Client: The target is a bacterial MPN domain-containing protein, and the binder is an 82-residue minibinder.

Target sequence: MTELEIPVSVFDRMVAQARAAAPIESCGILAGQENRIERLYEMTNIDKSPTHFTMDPAEQFAVVKKMRAAGLKMLAIYHSHPLTPARLSAEDKRLALTPDVAYLVLSLKDAENPCAKVFVVDRDRTSEVPLTIVKG

Starting binder: RRRLTPGEKPTAAKELARMIQREAKRLAASGSENAPYARGIPDLRDAMGATKNQAIIRLDLAGLPEEKLDALFSLYTAIYLQ

How does this design sit?

Consultant: Every structure and binding effect here is computed, with no binder made or tested. The binder mainly uses helices 3 and 4. Its N53, I57, L69, F73, Y76 and L81 cover a helical patch formed by target P57, A58, Q60, F61 and V64. Binder D60 forms a salt bridge with target R68, while binder E66 and D70 pair with target K65. Binder Y37 and R58 meet the target loop from L97 to P99.

Client: What does P36M do, in binder helix 2?

Consultant: Predicted affinity decreases. The proline only grazes target P99, yet with methionine the binder has no reliable placement. That faint contact does not explain the loss.

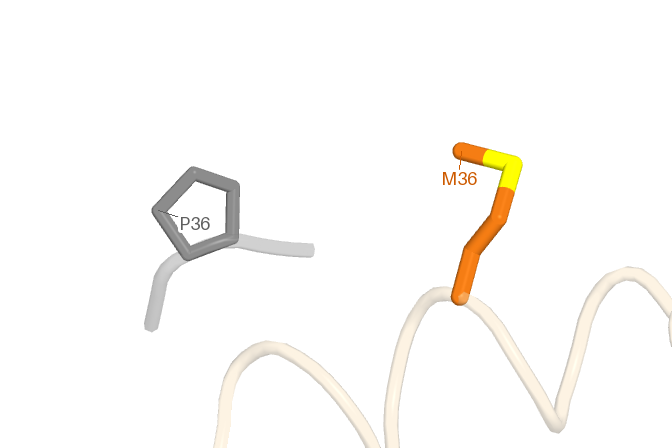
Binder P36M is overlaid on the earlier pose, old side chain gray and new orange, with no target residue (blue in close-ups) near enough to draw. The close-ups each come from a single predicted structure, whose polar contacts are dashed; only those that persist from model to model count as bonds in the text.

Client: And L81F, in helix 4?

Consultant: This mutation lowers predicted affinity. Leucine rests against target P57, whereas the phenylalanine variant cannot be docked with confidence. The larger ring may fit poorly there.

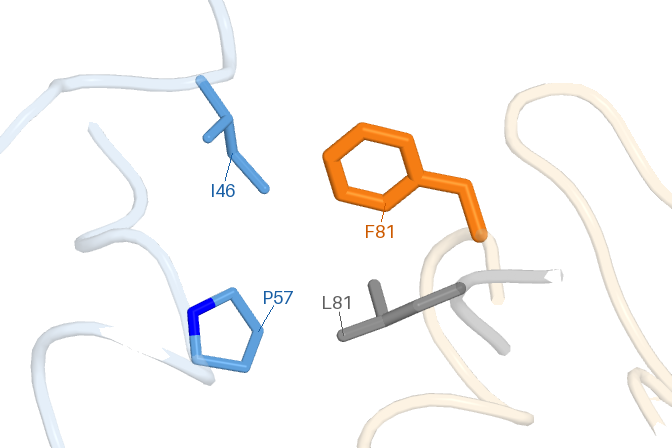
Binder L81F is shown with target I46 and P57.

Client: What about Q54M, in helix 3?

Consultant: Predicted affinity goes down. Glutamine hydrogen-bonds to target Q60, and methionine leaves the binding arrangement uncertain. Losing the polar amide may be the cost.

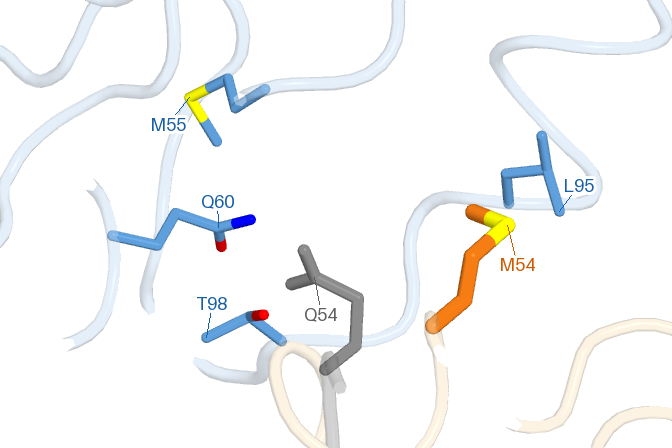
Binder Q54M is overlaid on the earlier pose beside target M55, Q60, L95 and T98.

Client: And Q54R at the same position?

Consultant: It also decreases predicted affinity. Arginine can donate hydrogen bonds, but no dependable pose shows it replacing glutamine's bond to target Q60. Polarity alone seems insufficient.

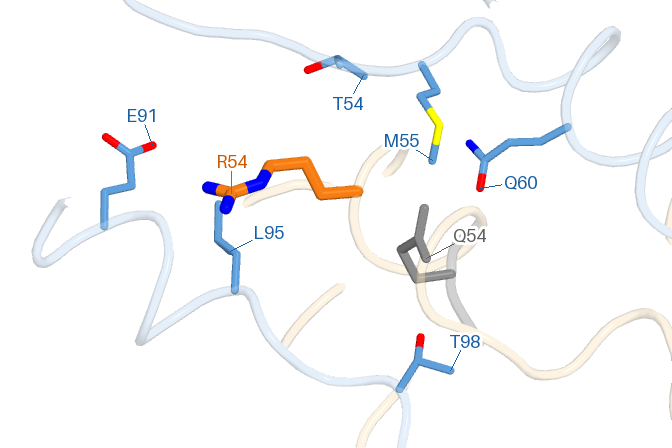
Binder Q54R is overlaid on the earlier pose near target Q60, E91, L95 and T98.

Client: How does D60M fare, in helix 3?

Consultant: Predicted affinity increases, making this the incumbent, the best design so far and the base for the next step. Methionine keeps aspartate's contact with target V64 but gives up its salt bridge and backbone hydrogen bond to target R68. Elsewhere, binder Q54 gains contact with target L97 and a hydrogen bond to target T98. A flexible nonpolar chain may suit the surface around the valine better than a charge.

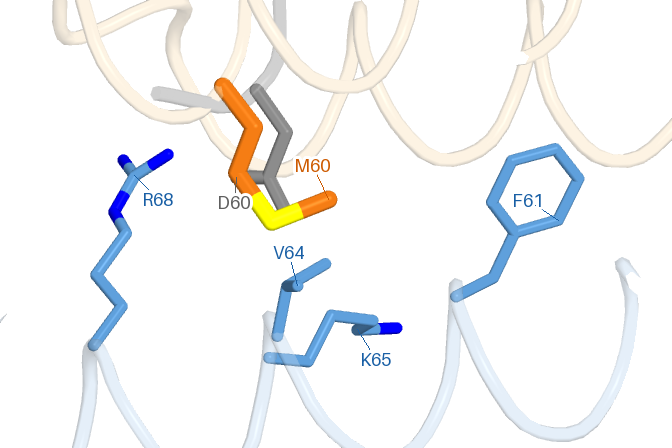
Binder D60M is shown with target F61, V64, K65 and R68.

Client: The next step is F73I, in helix 4.

Consultant: It brings a large increase in predicted affinity and is carried forward. Both side chains lie against target F61, so the differences appear nearby. Target R68 gains a hydrogen bond from the binder's M60 backbone and a salt bridge with binder E66, and binder L69 meets target K65. The smaller residue plausibly lets the helices settle more snugly.

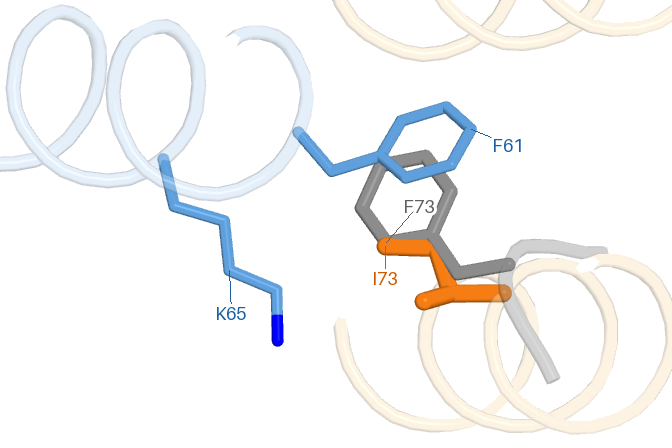
Binder F73I appears beside target F61 and K65.

Client: What happens with I56R, in helix 3?

Consultant: Predicted affinity drops sharply. The incumbent's isoleucine touches target F61, and the arginine variant finds no convincing pose. A charge is probably unwelcome in this hydrophobic contact.

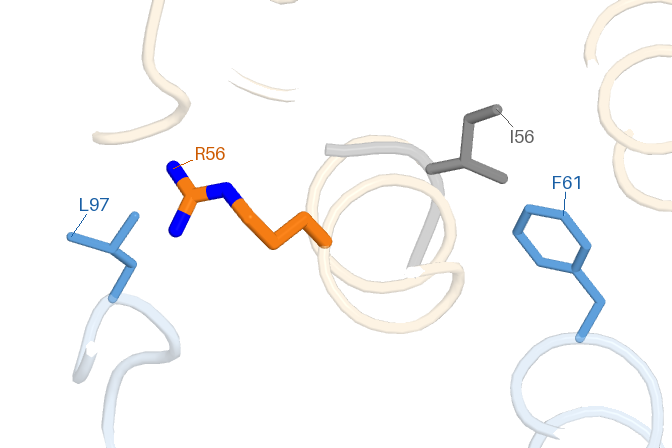
Binder I56R is overlaid on the earlier pose with target F61 and L97.

Client: And R58F, along the same helix?

Consultant: There is a decrease in predicted affinity. In the incumbent, arginine only brushes target L97 and P99. Phenylalanine lies against both and T98, and binder N53 gains a hydrogen bond to target Q60. These added contacts leave the decline unexplained.

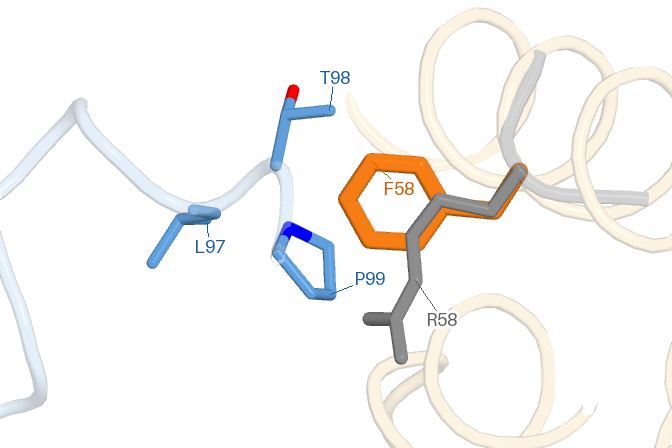
Binder R58F is shown with target L97, T98 and P99.

Client: What about its neighbor, with I57L?

Consultant: Predicted affinity decreases greatly. Isoleucine spans target Q60, F61 and V64, but leucine misses the valine. Binder M60 and E66 also lose their bonds to target R68, and binder L81 leaves target A58. Since these side chains are isomers, the position of the branch probably matters.

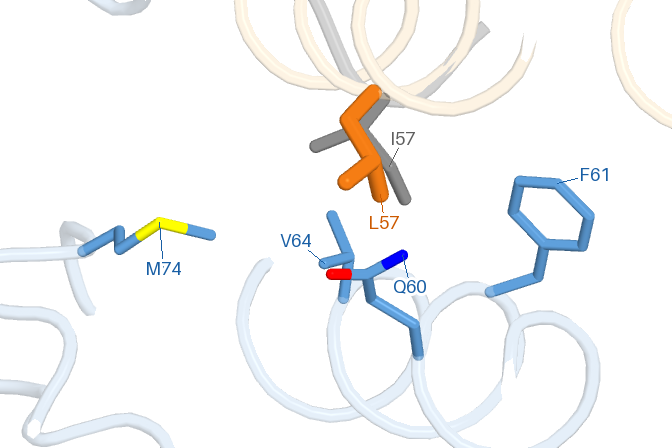
Binder I57L appears among target Q60, F61, V64 and M74.

Client: How does N53H compare, earlier in helix 3?

Consultant: Predicted affinity is essentially unchanged, so the incumbent stays. Histidine retains asparagine's contacts with target P57 and F61, reaches target Q60 and hydrogen-bonds to the P57 backbone. Binder Y76 loses contact with that proline, perhaps offsetting the gains.

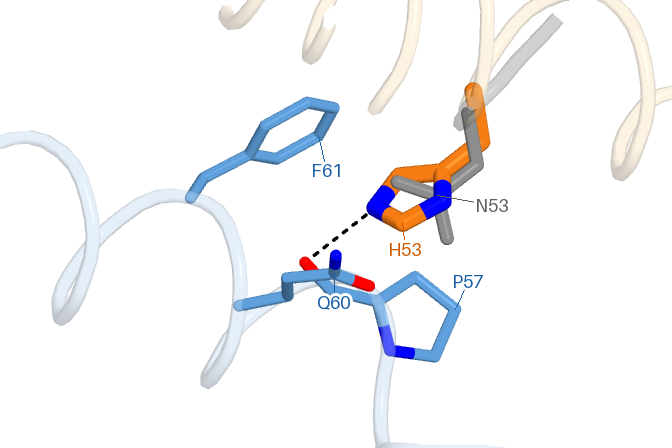
Binder N53H is shown with target P57, Q60 and F61.

Client: And L64F, in the loop between helices 3 and 4?

Consultant: This step increases predicted affinity and becomes the incumbent. Either residue bonds to target R68 through its own backbone. Binder N53 trades contact with target F61 for a hydrogen bond to target Q60, binder E66 loses its salt bridge to target K65, and binder Y76 leaves target P57. The ring has no evident target contact that accounts for the gain.

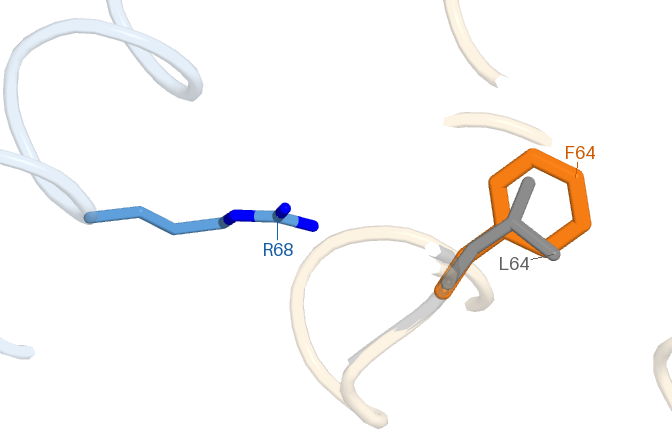
Binder L64F appears beside target R68.

Client: Back in helix 3, what does N53L do?

Consultant: It leaves predicted affinity about level and is not kept. Leucine stays against target P57 and exchanges the hydrogen bond to target Q60 for contact with F61. Binder R58 loses its bond to the target's L97 backbone. Taken with histidine, this suggests a tolerant position.

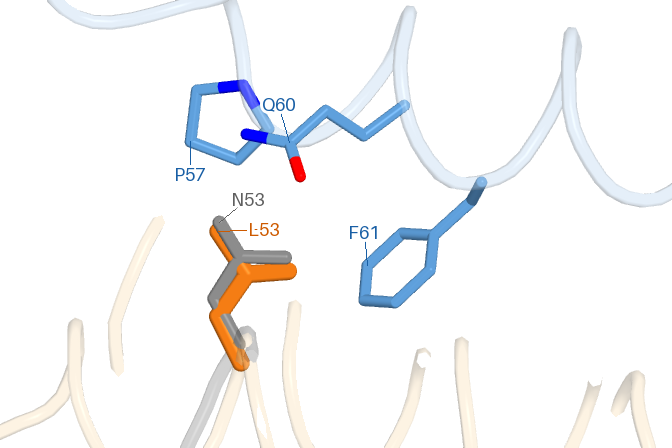
Binder N53L is shown with target P57, Q60 and F61.

Client: What about E33W, in the loop before helix 2?

Consultant: A steep decrease in predicted affinity follows. Glutamate has no persistent contact with the target, and the tryptophan variant has no trustworthy pose. The contacts offer no explanation.

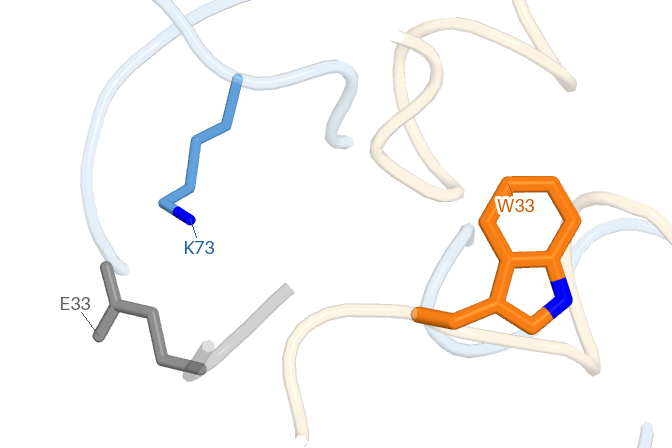
Binder E33W is overlaid on the earlier pose near target K73.

Client: And N34W, in helix 2?

Consultant: Predicted affinity again falls far below the incumbent's. Neither asparagine nor tryptophan consistently touches the target, so the cause may lie within the binder's own fold.

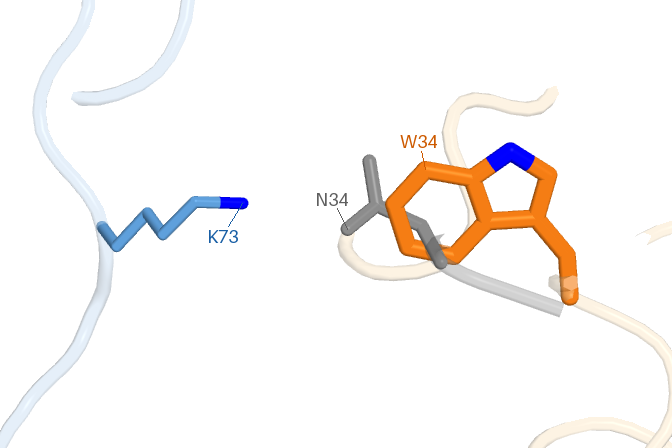
Binder N34W is shown with target K73.

Client: How does Q54W fare, in helix 3?

Consultant: It strongly decreases predicted affinity. Glutamine sits against target L97, while tryptophan reaches target I77, L95 and Y103 instead. Binder Y37 loses target D100, and binder R58 loses target P99. The bulky ring may pry the binder away from that loop.

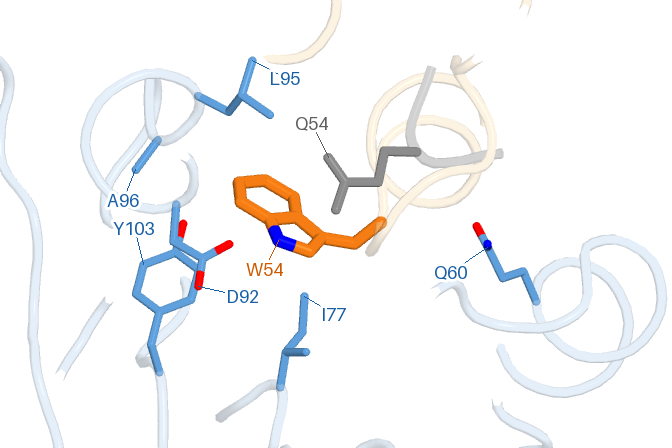
Binder Q54W is shown near target I77, L95 and Y103, with the old binder overlaid on the new pose.

Client: And M60I, also in helix 3?

Consultant: Predicted affinity decreases by a wide margin. The incumbent's methionine touches target F61, V64 and K65, and its backbone bonds to target R68. Isoleucine keeps only the valine and adds target M74. Binder Y37 also loses target D100, while binder Q54 and R58 lose their interactions with target L97. Being nonpolar is apparently not enough, and methionine's unbranched reach probably matters.

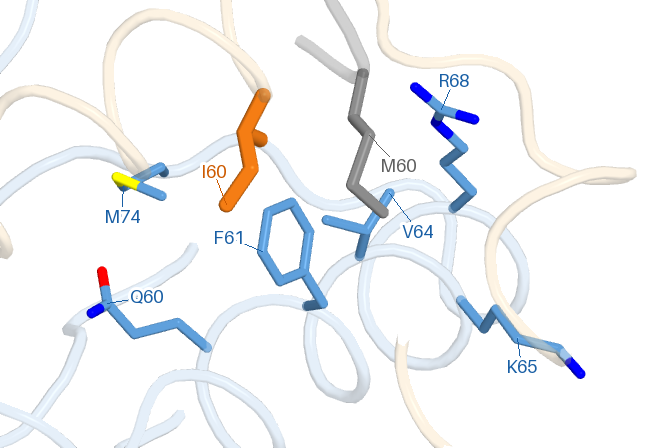
Binder M60I appears among target F61, V64, K65, R68 and M74.

Client: Which design comes out best overall?

Consultant: The one carrying D60M, F73I and L64F. Its predicted affinity is far above that of the start, and its interface is modelled with confidence.

Final binder: RRRLTPGEKPTAAKELARMIQREAKRLAASGSENAPYARGIPDLRDAMGATKNQAIIRLMLAGFPEEKLDALISLYTAIYLQ

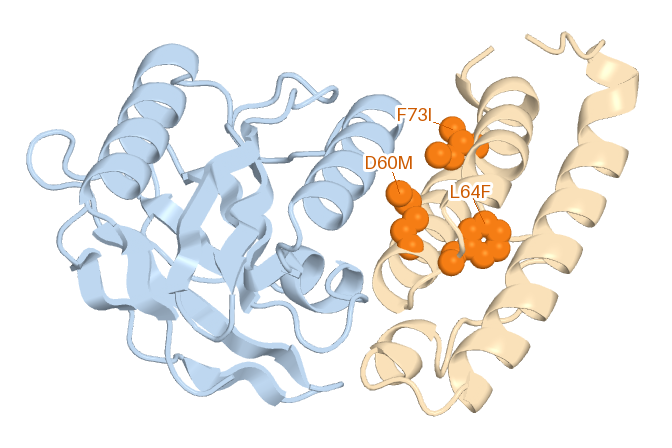
The whole final complex has the target in pale blue and the binder in pale orange, with the side chains changed by D60M, L64F and F73I as orange spheres.

Client: So what does this target want from a binder?

Consultant: The predictions favor closely shaped hydrophobic cover over target F61 and V64. On the binder, that means isoleucine at 56, 57 and 73 and a long, flexible methionine at 60, supported by Y76. Leucine is preferred at binder 81, against target P57, and phenylalanine at binder 64, for less clear reasons.

Around that core, the best model pairs acidic binder E66 and D70 with target R68 and K65 respectively, and the backbones of binder 60 and 64 also bond to that arginine. Binder Y37, Q54 and R58 hold the target loop from L97 to D100, with glutamine preferred over every replacement tried at 54. Binder 53 accepts asparagine, histidine or leucine.

In the binder, the predictions disfavor arginine at 56, altered branching at 57 or 60, methionine at 36, and large aromatics at 33, 34, 54, 58 or 81, even where the ring adds contacts.